Mutating an antibody Fv against a bacterial partition protein

The target is a bacterial partition protein, possibly a single domain of it: MIAFESKAVINPTAFKEVLLVGGVESATIRVADKGLVLVLRIAGEDRILGQYRGGPRYFRSLDGAVSLLIQHGIYQLEADVKGWKPKTLTKKGGELLSGISIEP

The starting Fv is: VH: QVQLVQSGAEVKKPGASVKVSCKASGYTFTEYWMEWVRQAPRQGLEWMGEINPKSGETRLNQKFKDRVTMTRDTSTSTVYMELSSLRSEDTAVYYCARYANQEGFDYWGQGTLVTVSS VL: DIVMTQTPLSLSVTPGQPASISCRSSQSVLDFLGEHFLYWYLHKPGQPPQLLIYEADVLYSGVPDRFSGSGSGTDFTLKISRVEAEDVGVYYCMQALQIPITFGGGTKVEIK

Predicted starting complex, target first:
């Protein structure tokens, strides 16, 4: 539930300050309506990594989200991928390959 | 359907002011920053500034900061750009555009021609 | 200010042939989180600009896949694999990493 809770979002400037002090306690990648979002445990609260102009930051792939975490020294994470359509299971137009189900 | 509908063309004399409106529909007005971009005849695109419709905060191109004012009315989902002390070089088509997360300026108004002539 | 420099200033292309447009920024448009704030727009006569590519290489929804973007840091390219009549117009790159948001000078694409 990320669409309507602006206080749940941490902007990149604030996130940079959290990273400088090692303040990320845990990280979870979750599926949202426009892509993957990164949920970070910071000072005992869950925050969604945001954008400079507000709202959540969406990742197009798990690799992209994981790459961000690795670059900032975070090597352990969880992922809730229910409903995610990975590239290897989809056609060029984004439809699932014939006979493939991602139903949980 | 996202739409941005701008006010009509204006003809102004040097030294006057112009106020262009941009009415948004088809989305939650307060969730997206609104941008203003202009294009003078036979020239490229020039960013003038932006406004956060939720807070009213603006960020302006320093080139225009003393002459441009951006406001919004959340009850009518409308943003306004006012340019004062007009000069002939301010003759341009003025566009509003929505800033969408990572996608940038995804929807644009139809443009408003402002002509400044003596 | 980040200066965006496009080359060439114009292209005259035989229909069905490829086209390539270069955009260079005076500073990196990559943020610390790995996102390129680099965009491509097409401005057709009589219409507002339209978004083609965001994040340097991501095709905007509804844009034909003959368009592609590439590059990183300060050097970016828009390619059209097979130019069609509807592709005529002026192409602009844009950066939105820093205020003021800035555009390239434009590249006019024509059919010959």
């Amino acid at each position: 539930m990320i669409a309507f809770e602006s206080k749940a979002v941490i902007n990149p400037t604030a996130f940079k300050e959290v990273l400088l002090v090692g303040g990320v306690e845990s990280a979870t990648i979750r599926v949202a309506d426009k892509g993957l979002v990164l949920v970070l445990r910071i000072a005992g609260e869950d925050r969604i990594l945001g954008q400079y102009r507000g709202g959540p930051r969406y990742f197009r792939s798990l690799d992209g989200a994981v790459s961000l975490l690795i670059q900032h020294g975070i090597y352990q994470l969880e992922a809730d991928v229910k409903g995610w359509k990975p590239k290897t299971l989809t056609k060029k137009g984004g439809e699932l390959l014939s006979g493939i189900s991602i139903e949980p | 359907q996202v739409q941005l509908v701008q006010s009509g063309a204006e003809v102004k004399k040097p030294g006057a002011s112009v106020k262009v409106s941009c009415k948004a529909s088809g989305y939650t007005f307060t969730e997206y920053w609104m941008e203003w971009v202009r294009q003078a005849p036979r020239q490229g695109l020039e960013w003038m500034g932006e406004i956060n419709p939720k807070s009213g905060e603006t960020r302006l191109n320093q080139k225009f900061k003393d002459r441009v004012t951006m406001t919004r009315d959340t009850s009518t989902s409308t943003v306004y750009m006012e340019l004062s002390s007009l000069r002939s070089e301010d003759t341009a088509v003025y566009y509003c555009a929505r800033y969408a997360n990572q996608e940038g300026f995804d929807y644009w108004g139809q443009g408003t021609l402002v002509t400044v002539s003596s | 200010d980040i200066v965006m420099t496009q080359t060439p200033l114009s292209l005259s292309v035989t229909p069905g042939q490829p086209a390539s447009i270069s955009c260079r920024s005076s500073q990196s448009v990559l943020d610390f989180l790995g996102e390129h704030f680099l965009y491509w727009y097409l401005h057709k006569p009589g219409q507002p600009p339209q978004l083609l590519i965001y994040e340097a290489d991501v095709l905007y929804s509804g844009v034909p896949d003959r368009f592609s973007g590439s590059g990183s840091g300060t050097d970016f390219t828009l390619k059209i694999s097979r130019v069609e009549a509807e592709d005529v117009g002026v192409y602009y790159c844009m950066q939105a990493l820093q205020i003021p948001i800035t555009f390239g000078g434009g590249t006019k694409v024509e059919i010959k």

The site combines a target loop carrying Y52 and R53, strand residues including Q51, R57 and Y58, and a largely hydrophobic patch around P12, F15, L49 and L68. At the start, VH meets R53, Q51 and Y58, while CDR-L1 of VL covers the patch, Y52 and R57, and CDR-L2 lies against R60.

Binder residues always carry VH or VL, and all others belong to the target. Numbering runs sequentially along each chain, not by an antibody scheme. Every structure and every gain or loss in binding is a computed prediction, untested by experiment.

What does VH Y99W do in CDR-H3? Its predicted effect is positive, and it becomes the running best. Both rings rest against target R53, but the broader indole may offer arginine a better stacking surface. VH N101 meanwhile loosens its contact with Q51.

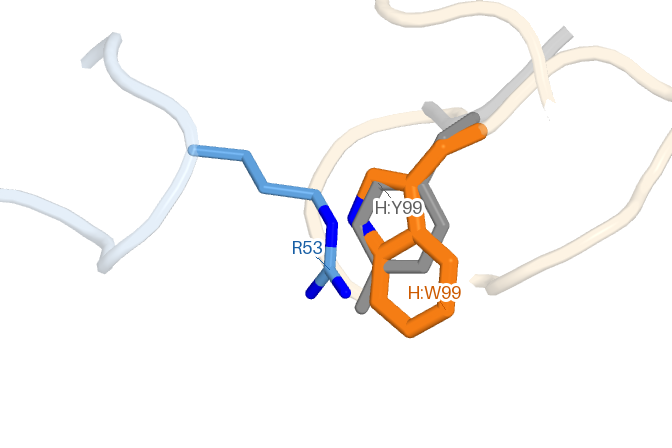
VH Y99W beside target R53, with the old side chain gray, the new one orange and the target blue. Throughout, dashed lines are the polar contacts of just the one model drawn; the text goes by what most predictions agree on, which may be fewer bonds.

How does VL L33V fare in CDR-L1? It ranks worse and is dropped. Leucine reaches target P12, F15, L49, R57 and L68, whereas valine keeps only L68. The shorter side chain probably leaves the hydrophobic patch underfilled.

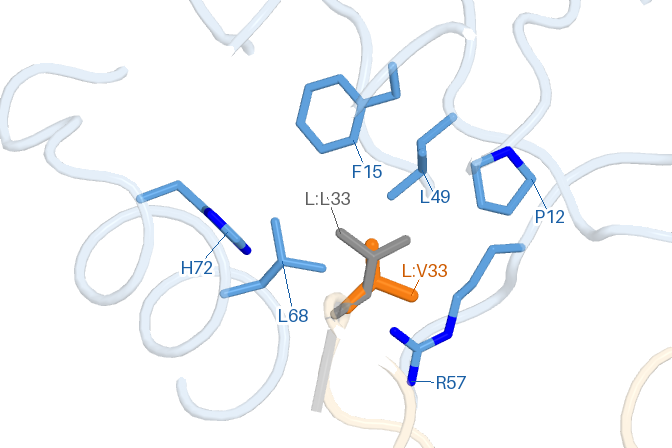
VL L33V with target P12, F15, L49, R57, L68 and H72.

What about VH N101D in CDR-H3 with VL E35Q in CDR-L1? The pair is predicted to stabilize the complex and is carried forward. Aspartate forms a salt bridge with target K34, which asparagine only grazes, while glutamine gives up the bridge to R57. VL D31 also gains a hydrogen bond to Y52, and VL L33 reaches H72. Neither mutation can be credited alone.

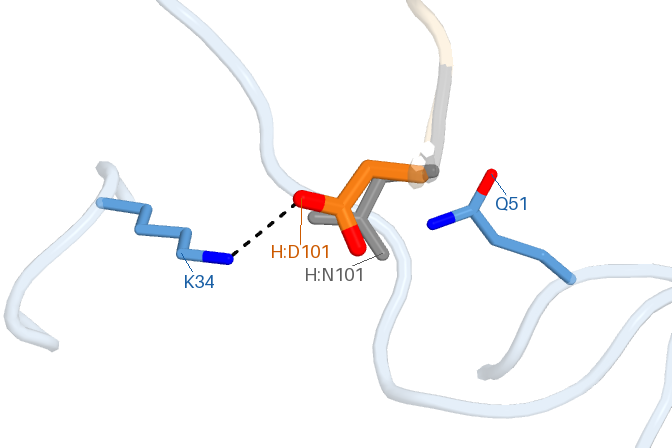
VH N101D with target K34 and Q51.

What happens with VL G34F in CDR-L1? The predicted effect is neutral, so the running best stands. The ring reaches target Q71, but VL D31 loses its hydrogen bond to Y52, and the changes may cancel.

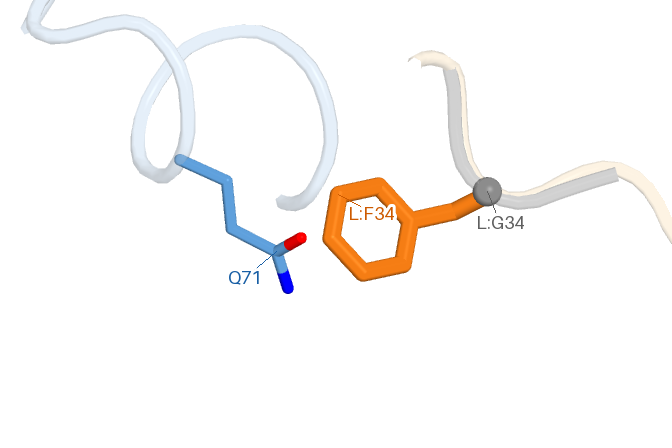
VL G34F beside target Q71.

And VL I101F in CDR-L3? This design is inferior by the score and is set aside. Phenylalanine lies against target R53, which isoleucine hardly reaches. That added contact does not explain the decline.

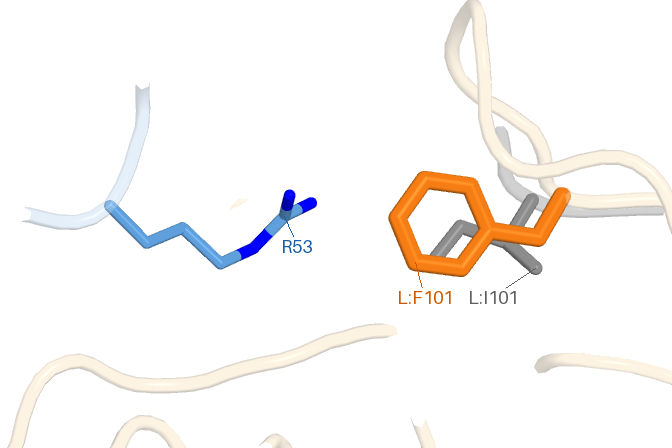
VL I101F beside target R53.

What follows from VH Y32F with VL L33I/Q35L/D57G? The design ranks far worse and is discarded. In CDR-L1, isoleucine retains most of the patch but loses target H72 and a backbone hydrogen bond to R57, while the new leucine sets a nonpolar group against that arginine. The CDR-H1 and CDR-L2 positions have little contact before or after. CDR-L1 is therefore the likelier cause, though no mutation is isolated.

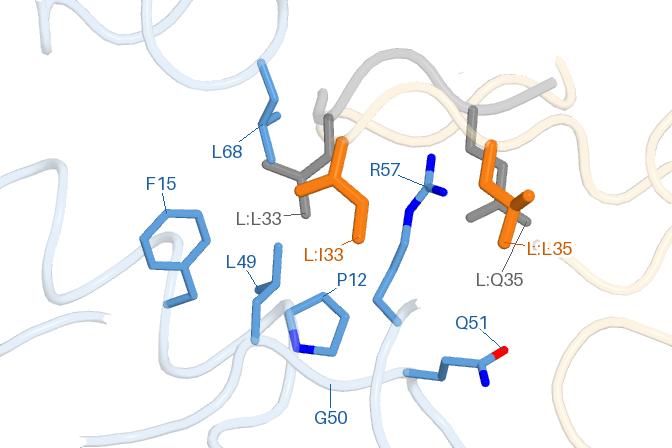
VL L33I/Q35L with target P12, F15, L49, Q51, R57 and L68.

How does VH D101F with VL F37Y compare? It is predicted to destabilize the complex and is not kept. CDR-H3 trades its salt bridge with target K34 for contact with G54 and G55. In CDR-L1, tyrosine still meets Y52, but the hydrogen bond from VL D31 disappears. Either mutation could be responsible.

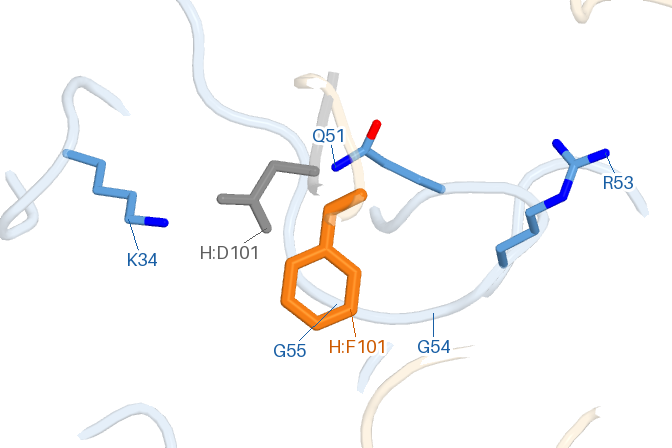
VH D101F with target K34, Q51, R53, G54 and G55.

What does VL F37L do? The predicted effect is strongly negative, so phenylalanine stays. Leucine makes no lasting contact with target Y52, VL D31 loses its bond to that tyrosine, and VL F32 shifts from P12 to L19. The aromatic ring seems both to hold Y52 and to help position CDR-L1.

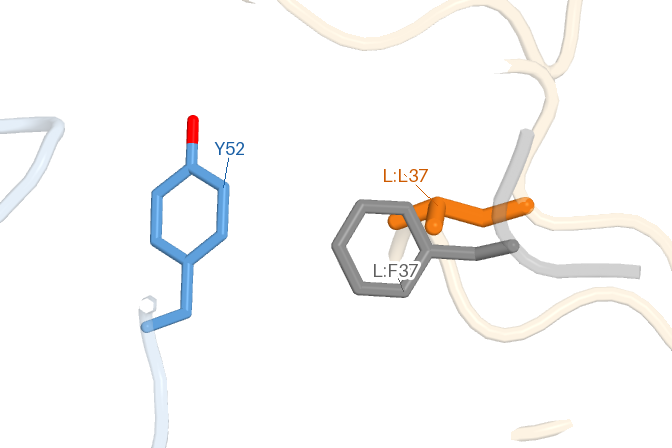
VL F37L beside target Y52.

Where does VH Q102W in CDR-H3 land? It is far inferior by the score, and glutamine is retained. The original residue hydrogen bonds through its backbone to target Q51 and also bonds to the backbone of Y58. Tryptophan merely leans on Y58. Bulk apparently cannot replace this polar fit, even with new VL contacts to R57.

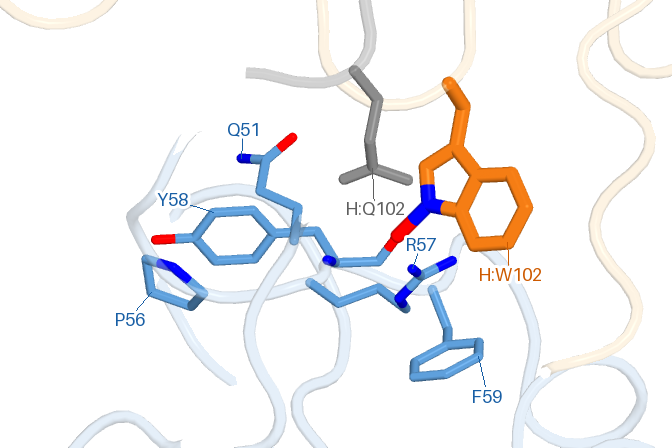
VH Q102W with target Q51, P56, R57, Y58 and F59.

What comes of VH E50D with VL D31I/F37V/D57L? The design ranks far worse and is abandoned. No reliable bound structure emerges, so its contacts are unknown. In the running best, VH E50 of CDR-H2 forms a salt bridge with target R53, and VL D31 and VL F37 hold Y52. Disturbing both anchors together may be too much.

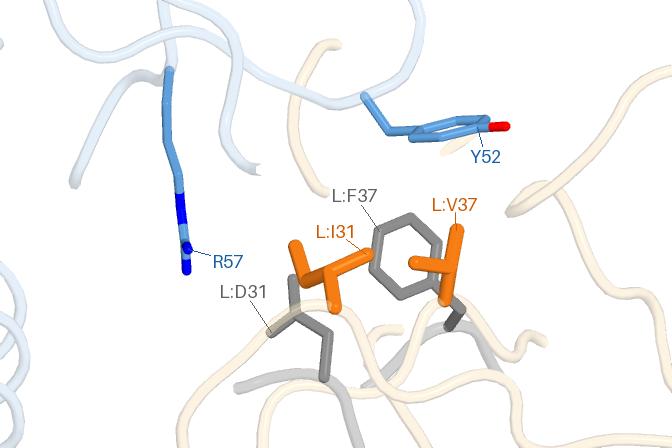
VL D31I/F37V with target Y52 and R57.

How about VL D57T in CDR-L2? It ranks about level with the running best and is not adopted. Although aspartate pairs with target R60 in the starting design, neither residue makes a stable contact here, which may explain the indifference.

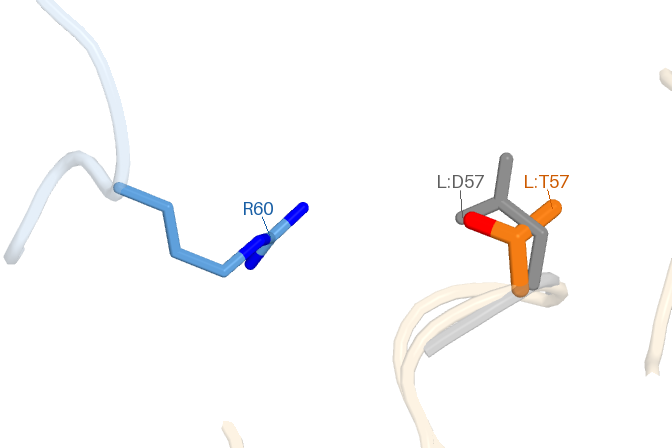
VL D57T with target R60.

What is the effect of VL D31R/F37Y in CDR-L1? The pair is predicted to destabilize the complex greatly and is dropped. The Fv cannot be placed with confidence. Arginine replaces a hydrogen bond partner of target Y52 and might be repelled by R57, but the tyrosine's share is unresolved.

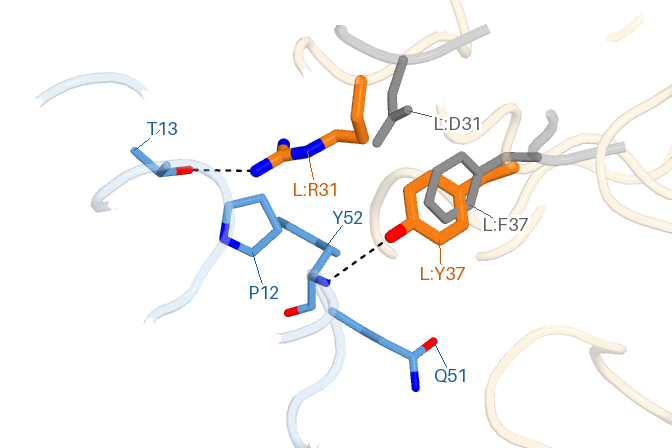
VL D31R/F37Y with target P12, T13, Q51 and Y52.

How does VL I101W perform in CDR-L3? Its predicted effect is negative, and isoleucine remains. Tryptophan gains contact with target R53, but VL D31 loses Y52 and VL L33 loses H72. The large ring may nudge CDR-L1 out of place.

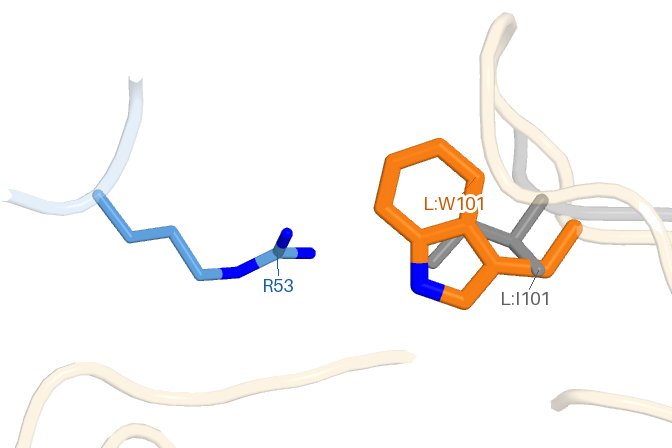
VL I101W beside target R53.

What if VH D101Q accompanies VL G34F? The two designs are comparable by the score, so the running best holds. Glutamine gives up the salt bridge to target K34 and only brushes the region around G54, while phenylalanine again meets Q71. Since VL G34F alone is neutral, that bridge appears dispensable.

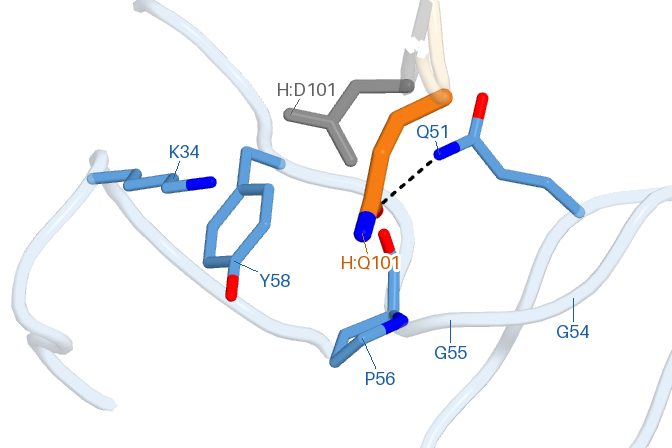
VH D101Q with target K34, Q51, G54, G55, P56 and Y58.

And VH A100G/D101Q/F105M with VL G34F? This design is superior by the score and becomes the running best. VH Q101 leaves target K34 and settles against G54 and G55, and VL F34 meets Q71. VH Q102 and VL Q35 gain side-chain hydrogen bonds to Q51, although backbone hydrogen bonds involving Q51 and R53 and a salt bridge to R60 are lost. Only VH A100G/F105M separates this design from the previous one. Neither position holds the target, so the pair presumably acts indirectly, perhaps by reshaping CDR-H3.

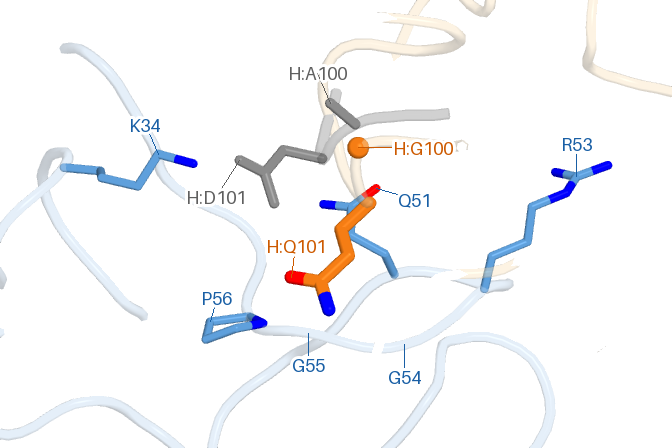
VH A100G/D101Q with target K34, Q51, R53, G54, G55 and P56.

What does VL I101F do in this background? The ranking hardly moves, and the mutation is left out. The ring again contacts target R53, but VH E35 loses its salt bridge to that arginine, possibly an even trade.

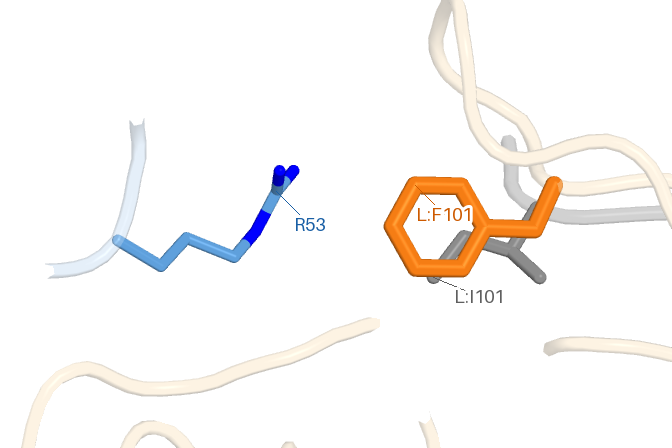
VL I101F beside target R53.

How does VL F32I/F37I fare in CDR-L1? The predicted effect is strongly negative, and both rings are retained. VL I32 keeps target K16 and H72 but loses P12, while VL I37 loses Y52. The latter echoes VL F37L, though the two mutations cannot be separated here.

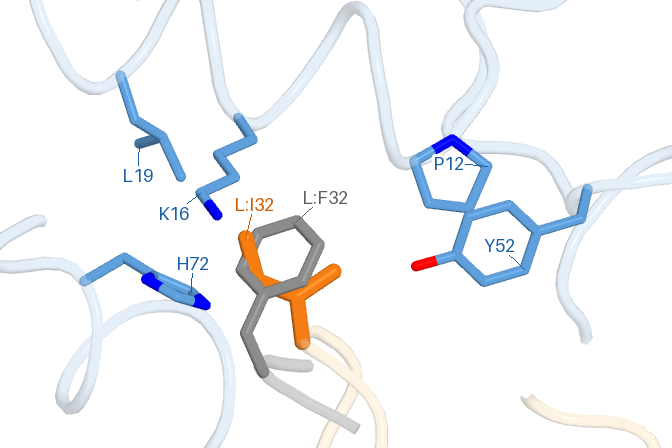
VL F32I with target P12, K16, L19, Y52 and H72.

The overall best design carries VH Y99W/A100G/N101Q/F105M and VL G34F/E35Q, and it ranks far better than the start, with a confidently predicted interface: VH: QVQLVQSGAEVKKPGASVKVSCKASGYTFTEYWMEWVRQAPRQGLEWMGEINPKSGETRLNQKFKDRVTMTRDTSTSTVYMELSSLRSEDTAVYYCARWGQQEGMDYWGQGTLVTVSS VL: DIVMTQTPLSLSVTPGQPASISCRSSQSVLDFLFQHFLYWYLHKPGQPPQLLIYEADVLYSGVPDRFSGSGSGTDFTLKISRVEAEDVGVYYCMQALQIPITFGGGTKVEIK

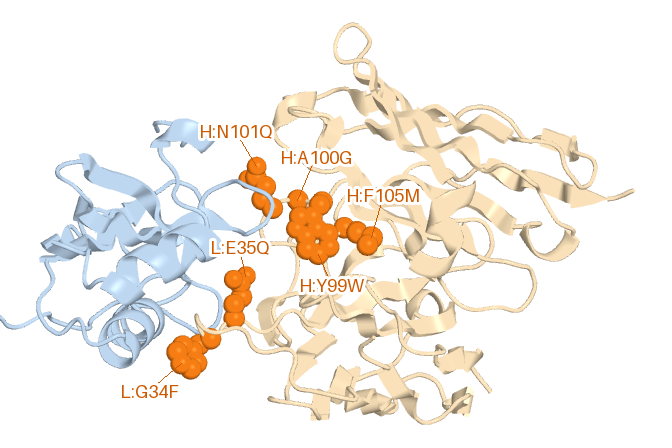
The final complex, with the target pale blue, the binder pale orange and side chains that differ from the start as orange spheres.

What, then, does this target want? The predictions favor leucine at VL 33 to fill the hydrophobic patch, with phenylalanine beside it at VL 32. At target Y52 they favor phenylalanine at VL 37, supported by a hydrogen bond from VL D31. Around target R53 they favor tryptophan at VH 99, alongside VH W33 and the acidic VH E35 and VH E50. Target Q51 and Y58 are best served by glutamine at VH 102. Glutamines at VH 101 and VL 35, like VH G100, VH M105 and VL F34, are favored only as parts of combinations.

The predictions argue against shortening VL L33, removing the ring of VL F37 or replacing VH Q102 with a bulky aromatic. A ring at VL 101 is neutral at best, so an extra contact alone is no reason to expect tighter binding.